User: The target is a DUF465 domain-containing protein from Enterococcus: MSTEFDERMRQLHDKYLNCSPEERKLIKQHMKKNNVLLYRKTERMKHDLLRLEAKRAQLSLDEDSKELSELEKRIIDKKTEFLKILAKVREKQARGTK
The starting minibinder is: PSEWVRNTLEEARRNAVPGMPPEERRVAELMIRIIEFARESGRLSEEDLRELVAKFLQILLAILSGGMSPGELRRALREFEETALEMSERNAA

Predicted structure:
């Protein structure tokens, strides 16, 4: 279960976006200047993902159950959505789209 | 800059964590995952990320120096998580 989760997380990063912290800062700054709604959405997604990871840690200690498996799926799905958004922003920056 | 965070976590994972009793090892691994997620997402500033790693190292030393009861471990993990979430909310501004 946890090993499969770790592998899926690694595959997501390999597939969609594997940027340095510096590149992520630039993407963040670009969104903040050019698309405030998307900026707010992605910052909320980052916070929600951190909250879900914290909950996953607690469930890993208390219950190793269906609830843990469902939470791991939620994390994968939300992380996938987040990475697709970053990939689209990065692509639009490269094109110079206004 | 973030190289220190990565190197510190790798050193803990290789050299300190494997020698711990199973429950303590599990908690340390969960803390490492939280730090790695925070770093990869870019949600925390570099200063906050370093502070979070410093708190992890304090807990790691407490484990290695005399161990922690199951209740102490769970409380430490919860407090660690709350610290990370507070840093995240602080950076949302």
């Amino acid at each position: 279960m946890s090993t499969e989760f770790d592998e899926r997380m690694r595959q997501l990063h390999d597939k969609y976006l594997n940027c340095s912290p510096e590149e992520r800062k630039l993407i963040k700054q670009h969104m903040k200047k050019n698309n405030v709604l998307l900026y707010r959405k992605t910052e909320r997604m980052k916070h929600d993902l951190l909250r879900l990871e914290a909950k996953r840690a607690q469930l890993s200690l208390d219950e190793d159950s269906k609830e843990l498996s469902e939470l791991e799926k939620r994390i994968i799905d939300k992380k996938t959505e987040f990475l697709k958004i970053l990939a689209k922003v990065r692509e639009k920056q490269a094109r110079g789209t206004k | 800059p973030s190289e220190w965070v990565r190197n510190t976590l790798e050193e803990a994972r290789r050299n300190a964590v494997p020698g711990m009793p199973p429950e303590e090892r599990r908690v340390a691994e969960l803390m490492i995952r939280i730090i790695e997620f925070a770093r990869e997402s870019g949600r925390l500033s570099e200063e906050d990320l370093r502070e979070l790693v410093a708190k992890f190292l304090q807990i790691l030393l407490a484990i290695l120096s005399g161990g922690m009861s199951p209740g102490e471990l769970r409380r430490a993990l919860r407090e660690f998580e709350e610290t990370a979430l507070e840093m995240s909310e602080r950076n949302a501004a």

Model: Every structure and effect on binding described here comes from computation, not experiment.

User: The binder's Leu77 rests against target Ala57 and Leu61. What's the predicted effect of p.Leu77Tyr on binding?

Model: Strongly negative. The candidate has no reliable bound arrangement, so the starting design remains the baseline. Tyrosine's ring may be too bulky for a spot that accommodates leucine.

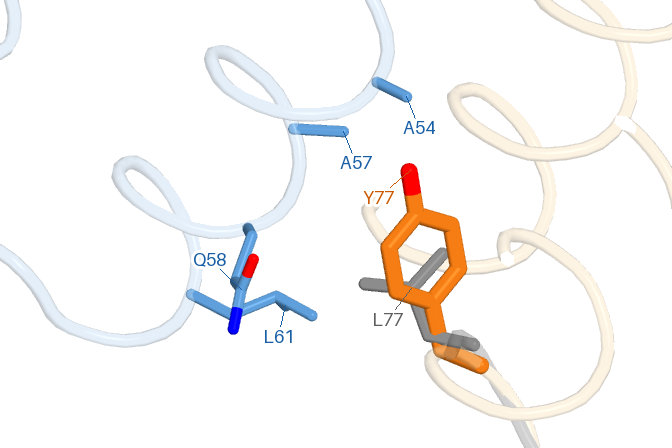
The p.Leu77Tyr site, with the old side chain gray, the new one orange, and target Ala54, Ala57, Gln58 and Leu61 blue. Dashes in these pictures mark polar contacts in a single prediction; the description keeps to bonds found in a majority of the models.

User: Binder Phe37 lies against target Leu49, Leu50, Glu53 and Lys79. Would p.Phe37Glu bind weaker than the baseline, or stronger?

Model: Much weaker, by prediction, and its placement is uncertain. Glutamate probably deprives the target leucines of a hydrophobic partner while bringing negative charge near Glu53.

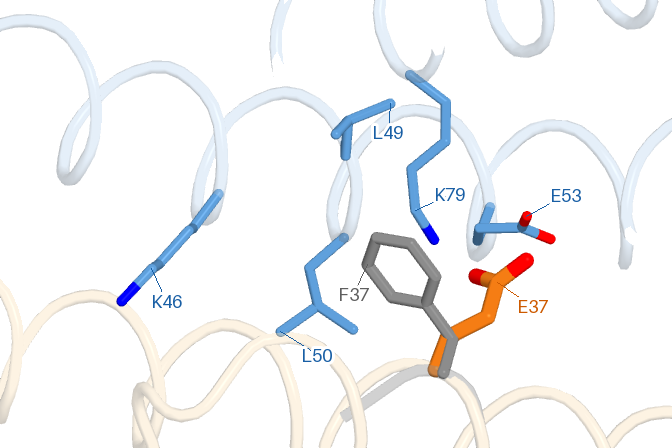
The p.Phe37Glu variant overlaid on the baseline pose, near target Leu49, Leu50, Glu53 and Lys79.

User: Back at the leucine facing target Ala57 and Leu61, is p.Leu77Gln going to bind worse?

Model: Yes, it is predicted to be far worse, with no trustworthy pose. Glutamine is close to leucine in size but polar. Together with the tyrosine result, this suggests that the site needs both moderate size and hydrophobicity.

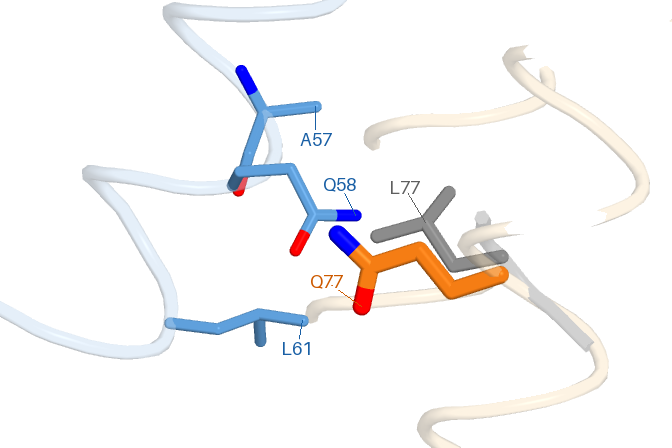
The p.Leu77Gln variant overlaid on the baseline pose, beside target Ala57, Gln58 and Leu61.

User: Binder Glu89 leans on target His47. In what direction, if any, would p.Glu89Arg move binding?

Model: Upward in the predictions, making this the new baseline. The arginine only grazes His47, so direct contacts don't explain the gain.

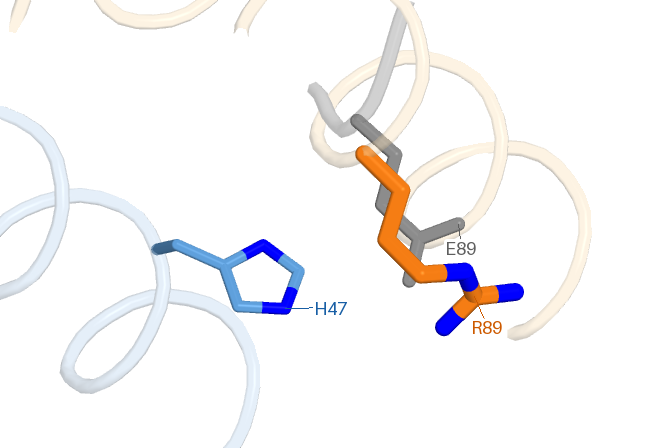
The p.Glu89Arg substitution next to target His47.

User: Binder Ser41 touches target Lys46 and hydrogen-bonds to it through the backbone. Is p.Ser41Ile predicted to be the better binder?

Model: Yes, predicted far better, and it becomes the baseline. Isoleucine nestles against target Lys46 and Leu49, probably burying hydrophobic surface that serine cannot cover. In the adjoining binder loop, Gly42 gains a backbone hydrogen bond to target Lys46, while Arg43 bonds to the backbone of target Glu43 and touches His47.

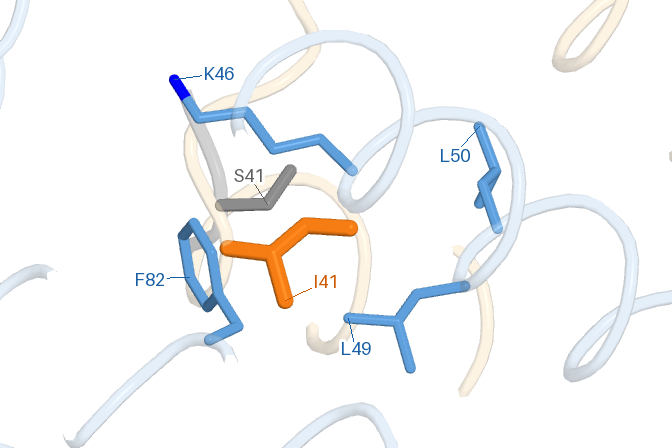
The p.Ser41Ile substitution among target Lys46, Leu49, Leu50 and Phe82.

User: Binder Ile34 skims target Leu50, Glu53, Ala54 and Ala57. Binder Arg43 has a salt bridge and hydrogen bond to target Glu43 and touches Lys46 and His47, while the backbone of binder Ala93 bonds to target Tyr39. Say what p.Ile34Leu/p.Arg43Ala/p.Ala93Gln does to the interaction.

Model: It tightens the modelled interaction, and all three carry forward. Leu34 settles against target Leu50, Glu53 and Ala54, Ala43 keeps only target Lys46, and Gln93 has no stable contact. Binder Leu85 also gains target His47, while binder Leu30 and Arg33 lose target Met1. Leucine's different branching may fit better, but no substitution can be credited alone.

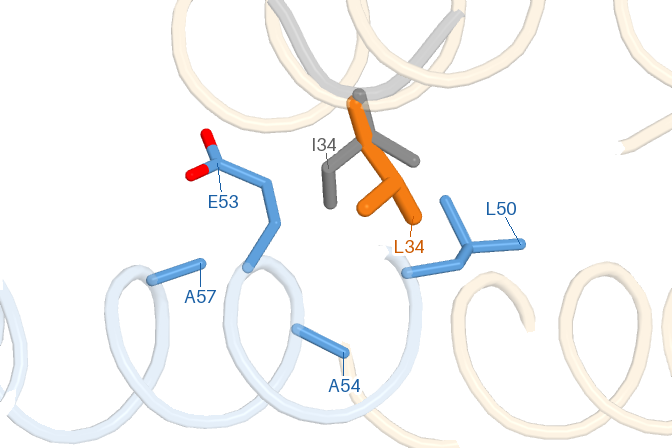
The p.Ile34Leu substitution facing target Leu50, Glu53, Ala54 and Ala57.

User: Binder Ala38 touches target Leu50. What's the effect of p.Ala38Leu on binding?

Model: Sharply negative, as computed. The leucine still meets Leu50, and binder Ala84 and Asn91 gain contacts, but binder Leu34 loses target Ala54, and binder Phe37 loses target Leu50 and Ile75. The added bulk seems to pry its neighbours away.

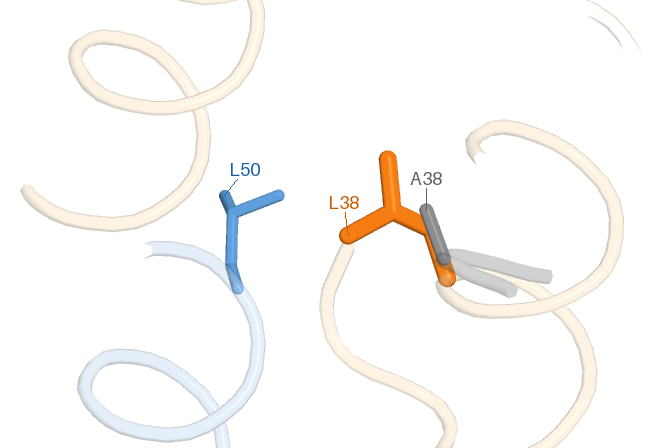
The p.Ala38Leu substitution beside target Leu50.

User: Binder Phe37 now contacts target Met9, Leu49, Leu50, Glu53 and Ile75, while binder Lys55 has no lasting target contact. Binder Arg74 touches target Leu61, bonds to its backbone and forms a salt bridge with Asp62. Would p.Phe37Glu/p.Lys55Gln/p.Arg74Glu bind weaker or stronger?

Model: Far weaker is the prediction, with no dependable pose. Since p.Phe37Glu is very damaging alone in the starting design, it may suffice here. Reversing the charge opposite target Asp62 could add repulsion, though that effect isn't isolated.

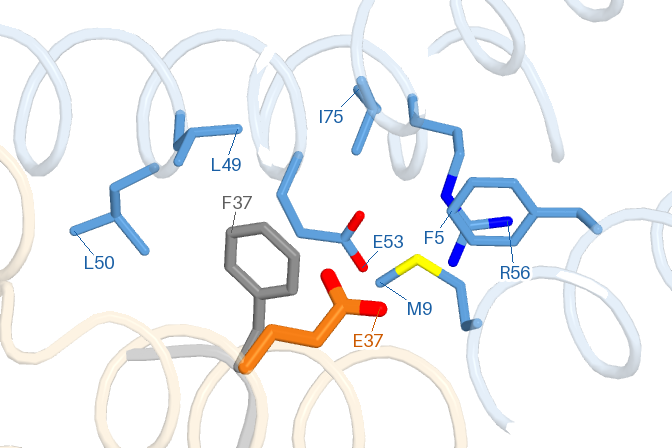
The p.Phe37Glu substitution overlaid on the baseline pose, near target Met9, Leu49, Leu50, Glu53 and Ile75.

User: Binder Arg78 just brushes target Gln58. Is p.Arg78Leu going to bind worse?

Model: No, it is expected to bind about equally, so the baseline stands. Leucine makes fuller contact with Gln58, while binder Arg26 stops resting on target Leu61. These small changes may cancel.

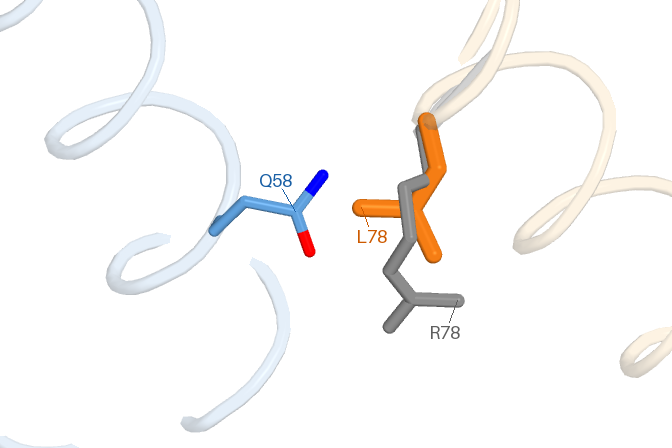
The p.Arg78Leu substitution beside target Gln58.

User: Returning to the alanine against target Leu50, which way would p.Ala38Phe move binding?

Model: Steeply downward in the model. The ring touches Leu50, but binder Leu34 loses its own contact there. Both larger replacements disturb neighbouring packing, suggesting that there is room only for a small side chain.

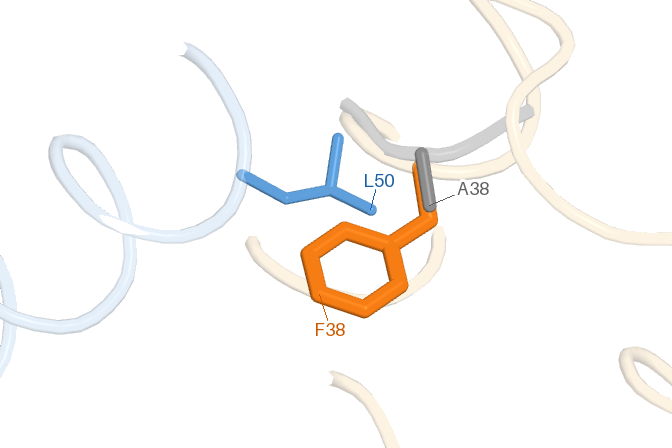
The p.Ala38Phe substitution next to target Leu50.

User: Binder Glu81 sits against target Ala54 and Gln58, hydrogen-bonding to the latter. Is p.Glu81Asn predicted to be the better binder?

Model: No, predicted comparable, and it isn't kept. Asparagine preserves the Gln58 bond and adds one to the backbone of Ala54. Binder Leu30 and Leu77 gain contacts, while binder Arg26 and Arg74 give up some interaction with target Leu61. Hydrogen bonding appears to serve here without a negative charge.

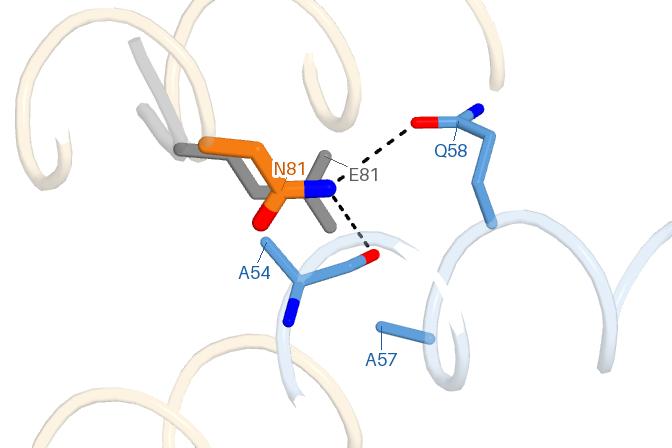
The p.Glu81Asn substitution near target Ala54, Ala57 and Gln58.

User: Binder Arg26 bonds to the backbone of target Ser60 and touches Leu61. Binder Leu30 meets target Ala57 and Leu61, and binder Phe37 covers the patch around target Leu49 and Leu50. Say what p.Arg26Tyr/p.Leu30Tyr/p.Phe37His does to the interaction.

Model: It greatly loosens the predicted interaction. Tyr26 lies on target Ser60 and Leu61, while Tyr30 keeps target Ala57 but trades Leu61 for contact and a hydrogen bond with Ser60. His37 gains target Lys79 but loses Met9 and Ile75, and binder Ala38 leaves target Leu50. Poorer hydrophobic coverage is a plausible cause, though the substitutions act together here.

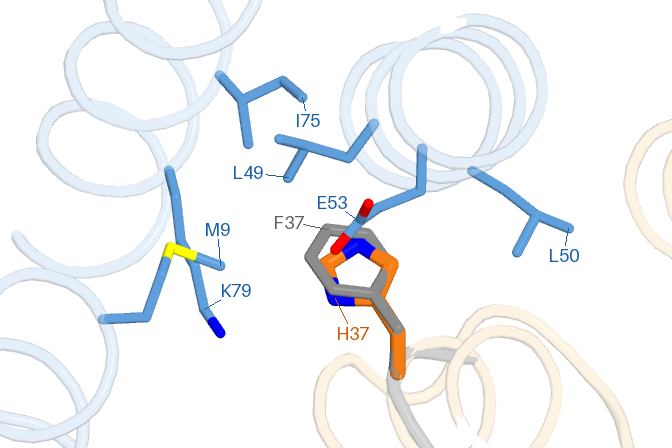
The p.Phe37His substitution among target Met9, Leu49, Leu50, Glu53, Ile75 and Lys79.

User: Binder Ser88 touches and hydrogen-bonds to target His47. What's the predicted effect of p.Ser88Ala?

Model: Neutral. Serine stays in the baseline. Alanine only grazes target His47 and Leu50, while binder Arg33 gains target Met1 and binder Ala43 loses target Lys46. The serine's hydrogen bond seems dispensable, perhaps because water can replace it.

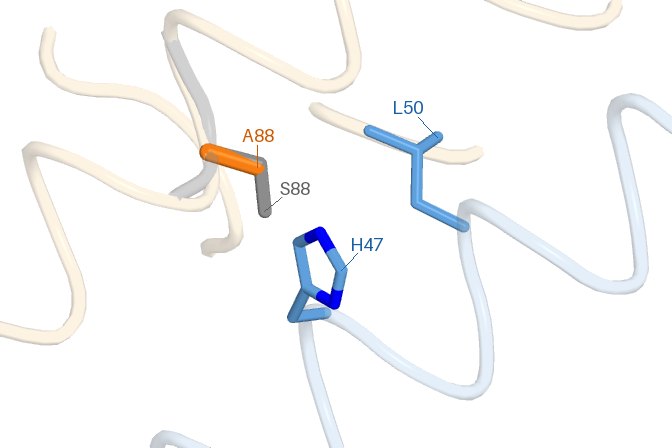
The p.Ser88Ala substitution near target His47 and Leu50.

User: Take p.Arg26Tyr alone, replacing the arginine that reaches target Ser60 and Leu61. Would it bind weaker or stronger?

Model: Probably neither; the predictions are roughly equal, and the baseline holds. Tyrosine loses the hydrogen bond but lies against both residues. This points to p.Leu30Tyr, p.Phe37His or their combination as the likelier problem in the triple candidate.

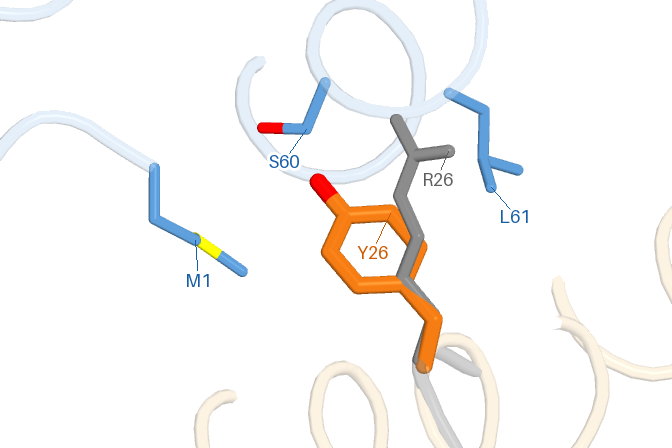
The p.Arg26Tyr substitution with target Met1, Ser60 and Leu61.

User: Binder Leu34 contacts target Leu50, Glu53 and Ala54, beside the patch under binder Phe37. Binder Leu85 contacts target His47, Leu50 and Arg51. Is p.Leu34Ile/p.Phe37Glu/p.Leu85Arg going to bind worse?

Model: Yes, predicted worse. Ile34 makes only glancing contacts, and Arg85 retains just target Arg51. Glu37 forms a salt bridge with target Lys79 but sits near the like-charged Glu53. The bridge probably cannot repay the lost hydrophobic packing. The contacts don't establish why this drop is milder than in the other p.Phe37Glu candidates.

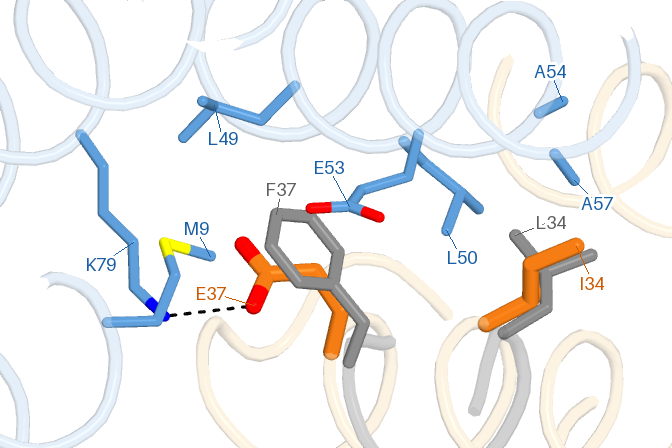
The p.Phe37Glu and p.Leu34Ile substitutions near target Leu49, Leu50, Glu53, Ala54 and Lys79.

User: Binder Ile41 rests on target Lys46 and Leu49. In what direction would p.Ile41Phe move binding?

Model: Downward, as modelled. Phenylalanine keeps target Leu49 and reaches Lys79 and Phe82 but leaves Lys46, which also loses its bond to binder Gly42. Since isoleucine outranks both serine and phenylalanine, a medium-sized hydrophobic group probably fills the site without disturbing the loop.

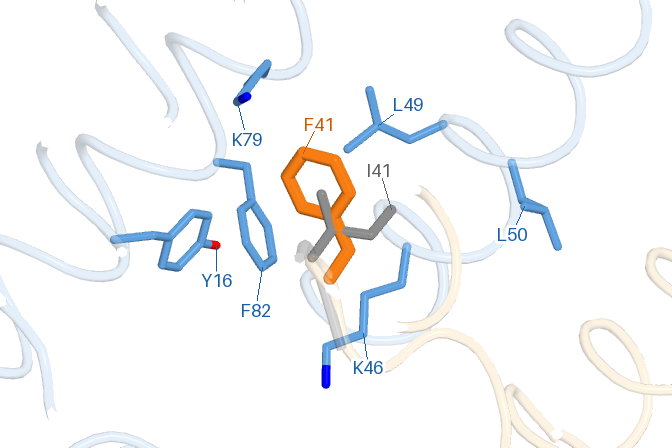
The p.Ile41Phe substitution among target Lys46, Leu49, Lys79 and Phe82.

User: At the serine bonded to target His47, is p.Ser88Asn predicted to be the better binder?

Model: No, predicted comparable, so it isn't adopted. Asparagine keeps that bond and also reaches target Leu50. Binder Arg89 gains a contact, while binder Ala38, Ala43 and Leu85 each lose one. As with alanine, the position appears tolerant.

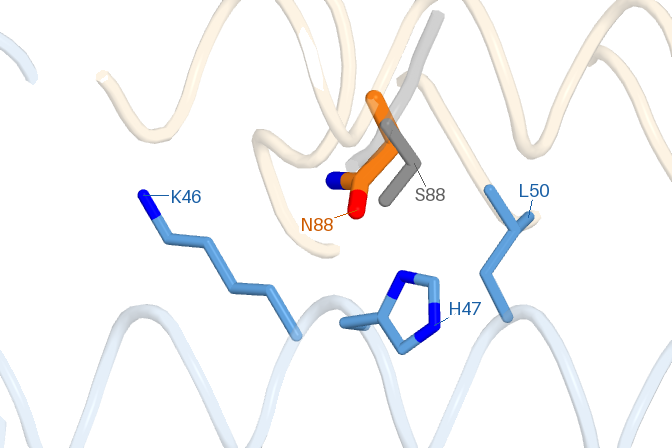
The p.Ser88Asn substitution near target Lys46, His47 and Leu50.

User: Which design ranks best overall?

Model: The one carrying p.Ile34Leu/p.Ser41Ile/p.Arg43Ala/p.Glu89Arg/p.Ala93Gln, which has a confidently modelled interface and is predicted to bind far better than the start. Its sequence is: PSEWVRNTLEEARRNAVPGMPPEERRVAELMIRLIEFAREIGALSEEDLRELVAKFLQILLAILSGGMSPGELRRALREFEETALEMSRRNAQ

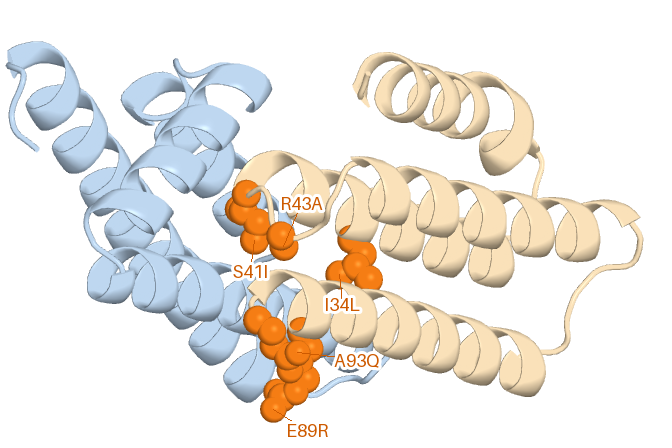
The whole final complex, with the target pale blue, the binder pale orange and side chains that differ from the start as orange spheres.

User: What does this target want from a binder?

Model: The predictions favor closely fitted hydrophobic side chains, supplied by the binder's second and fourth helices, along the target helix from Lys46 to Leu61. Binder Leu34, Phe37 and Ile41 cover the area around target Leu49 and Leu50, helped by binder Leu85, with a small alanine at binder position 38 leaving them room. Binder Leu30 and Leu77 meet target Leu61, and binder Arg74 pairs with target Asp62.

Binder positions 26, 78, 81 and 88 tolerate the single substitutions tried, and arginine is preferred to glutamate at 89 for unclear reasons. The predictions argue against glutamate at binder position 37, bulk at 38, serine or phenylalanine at 41, and polar or oversized replacements at 77.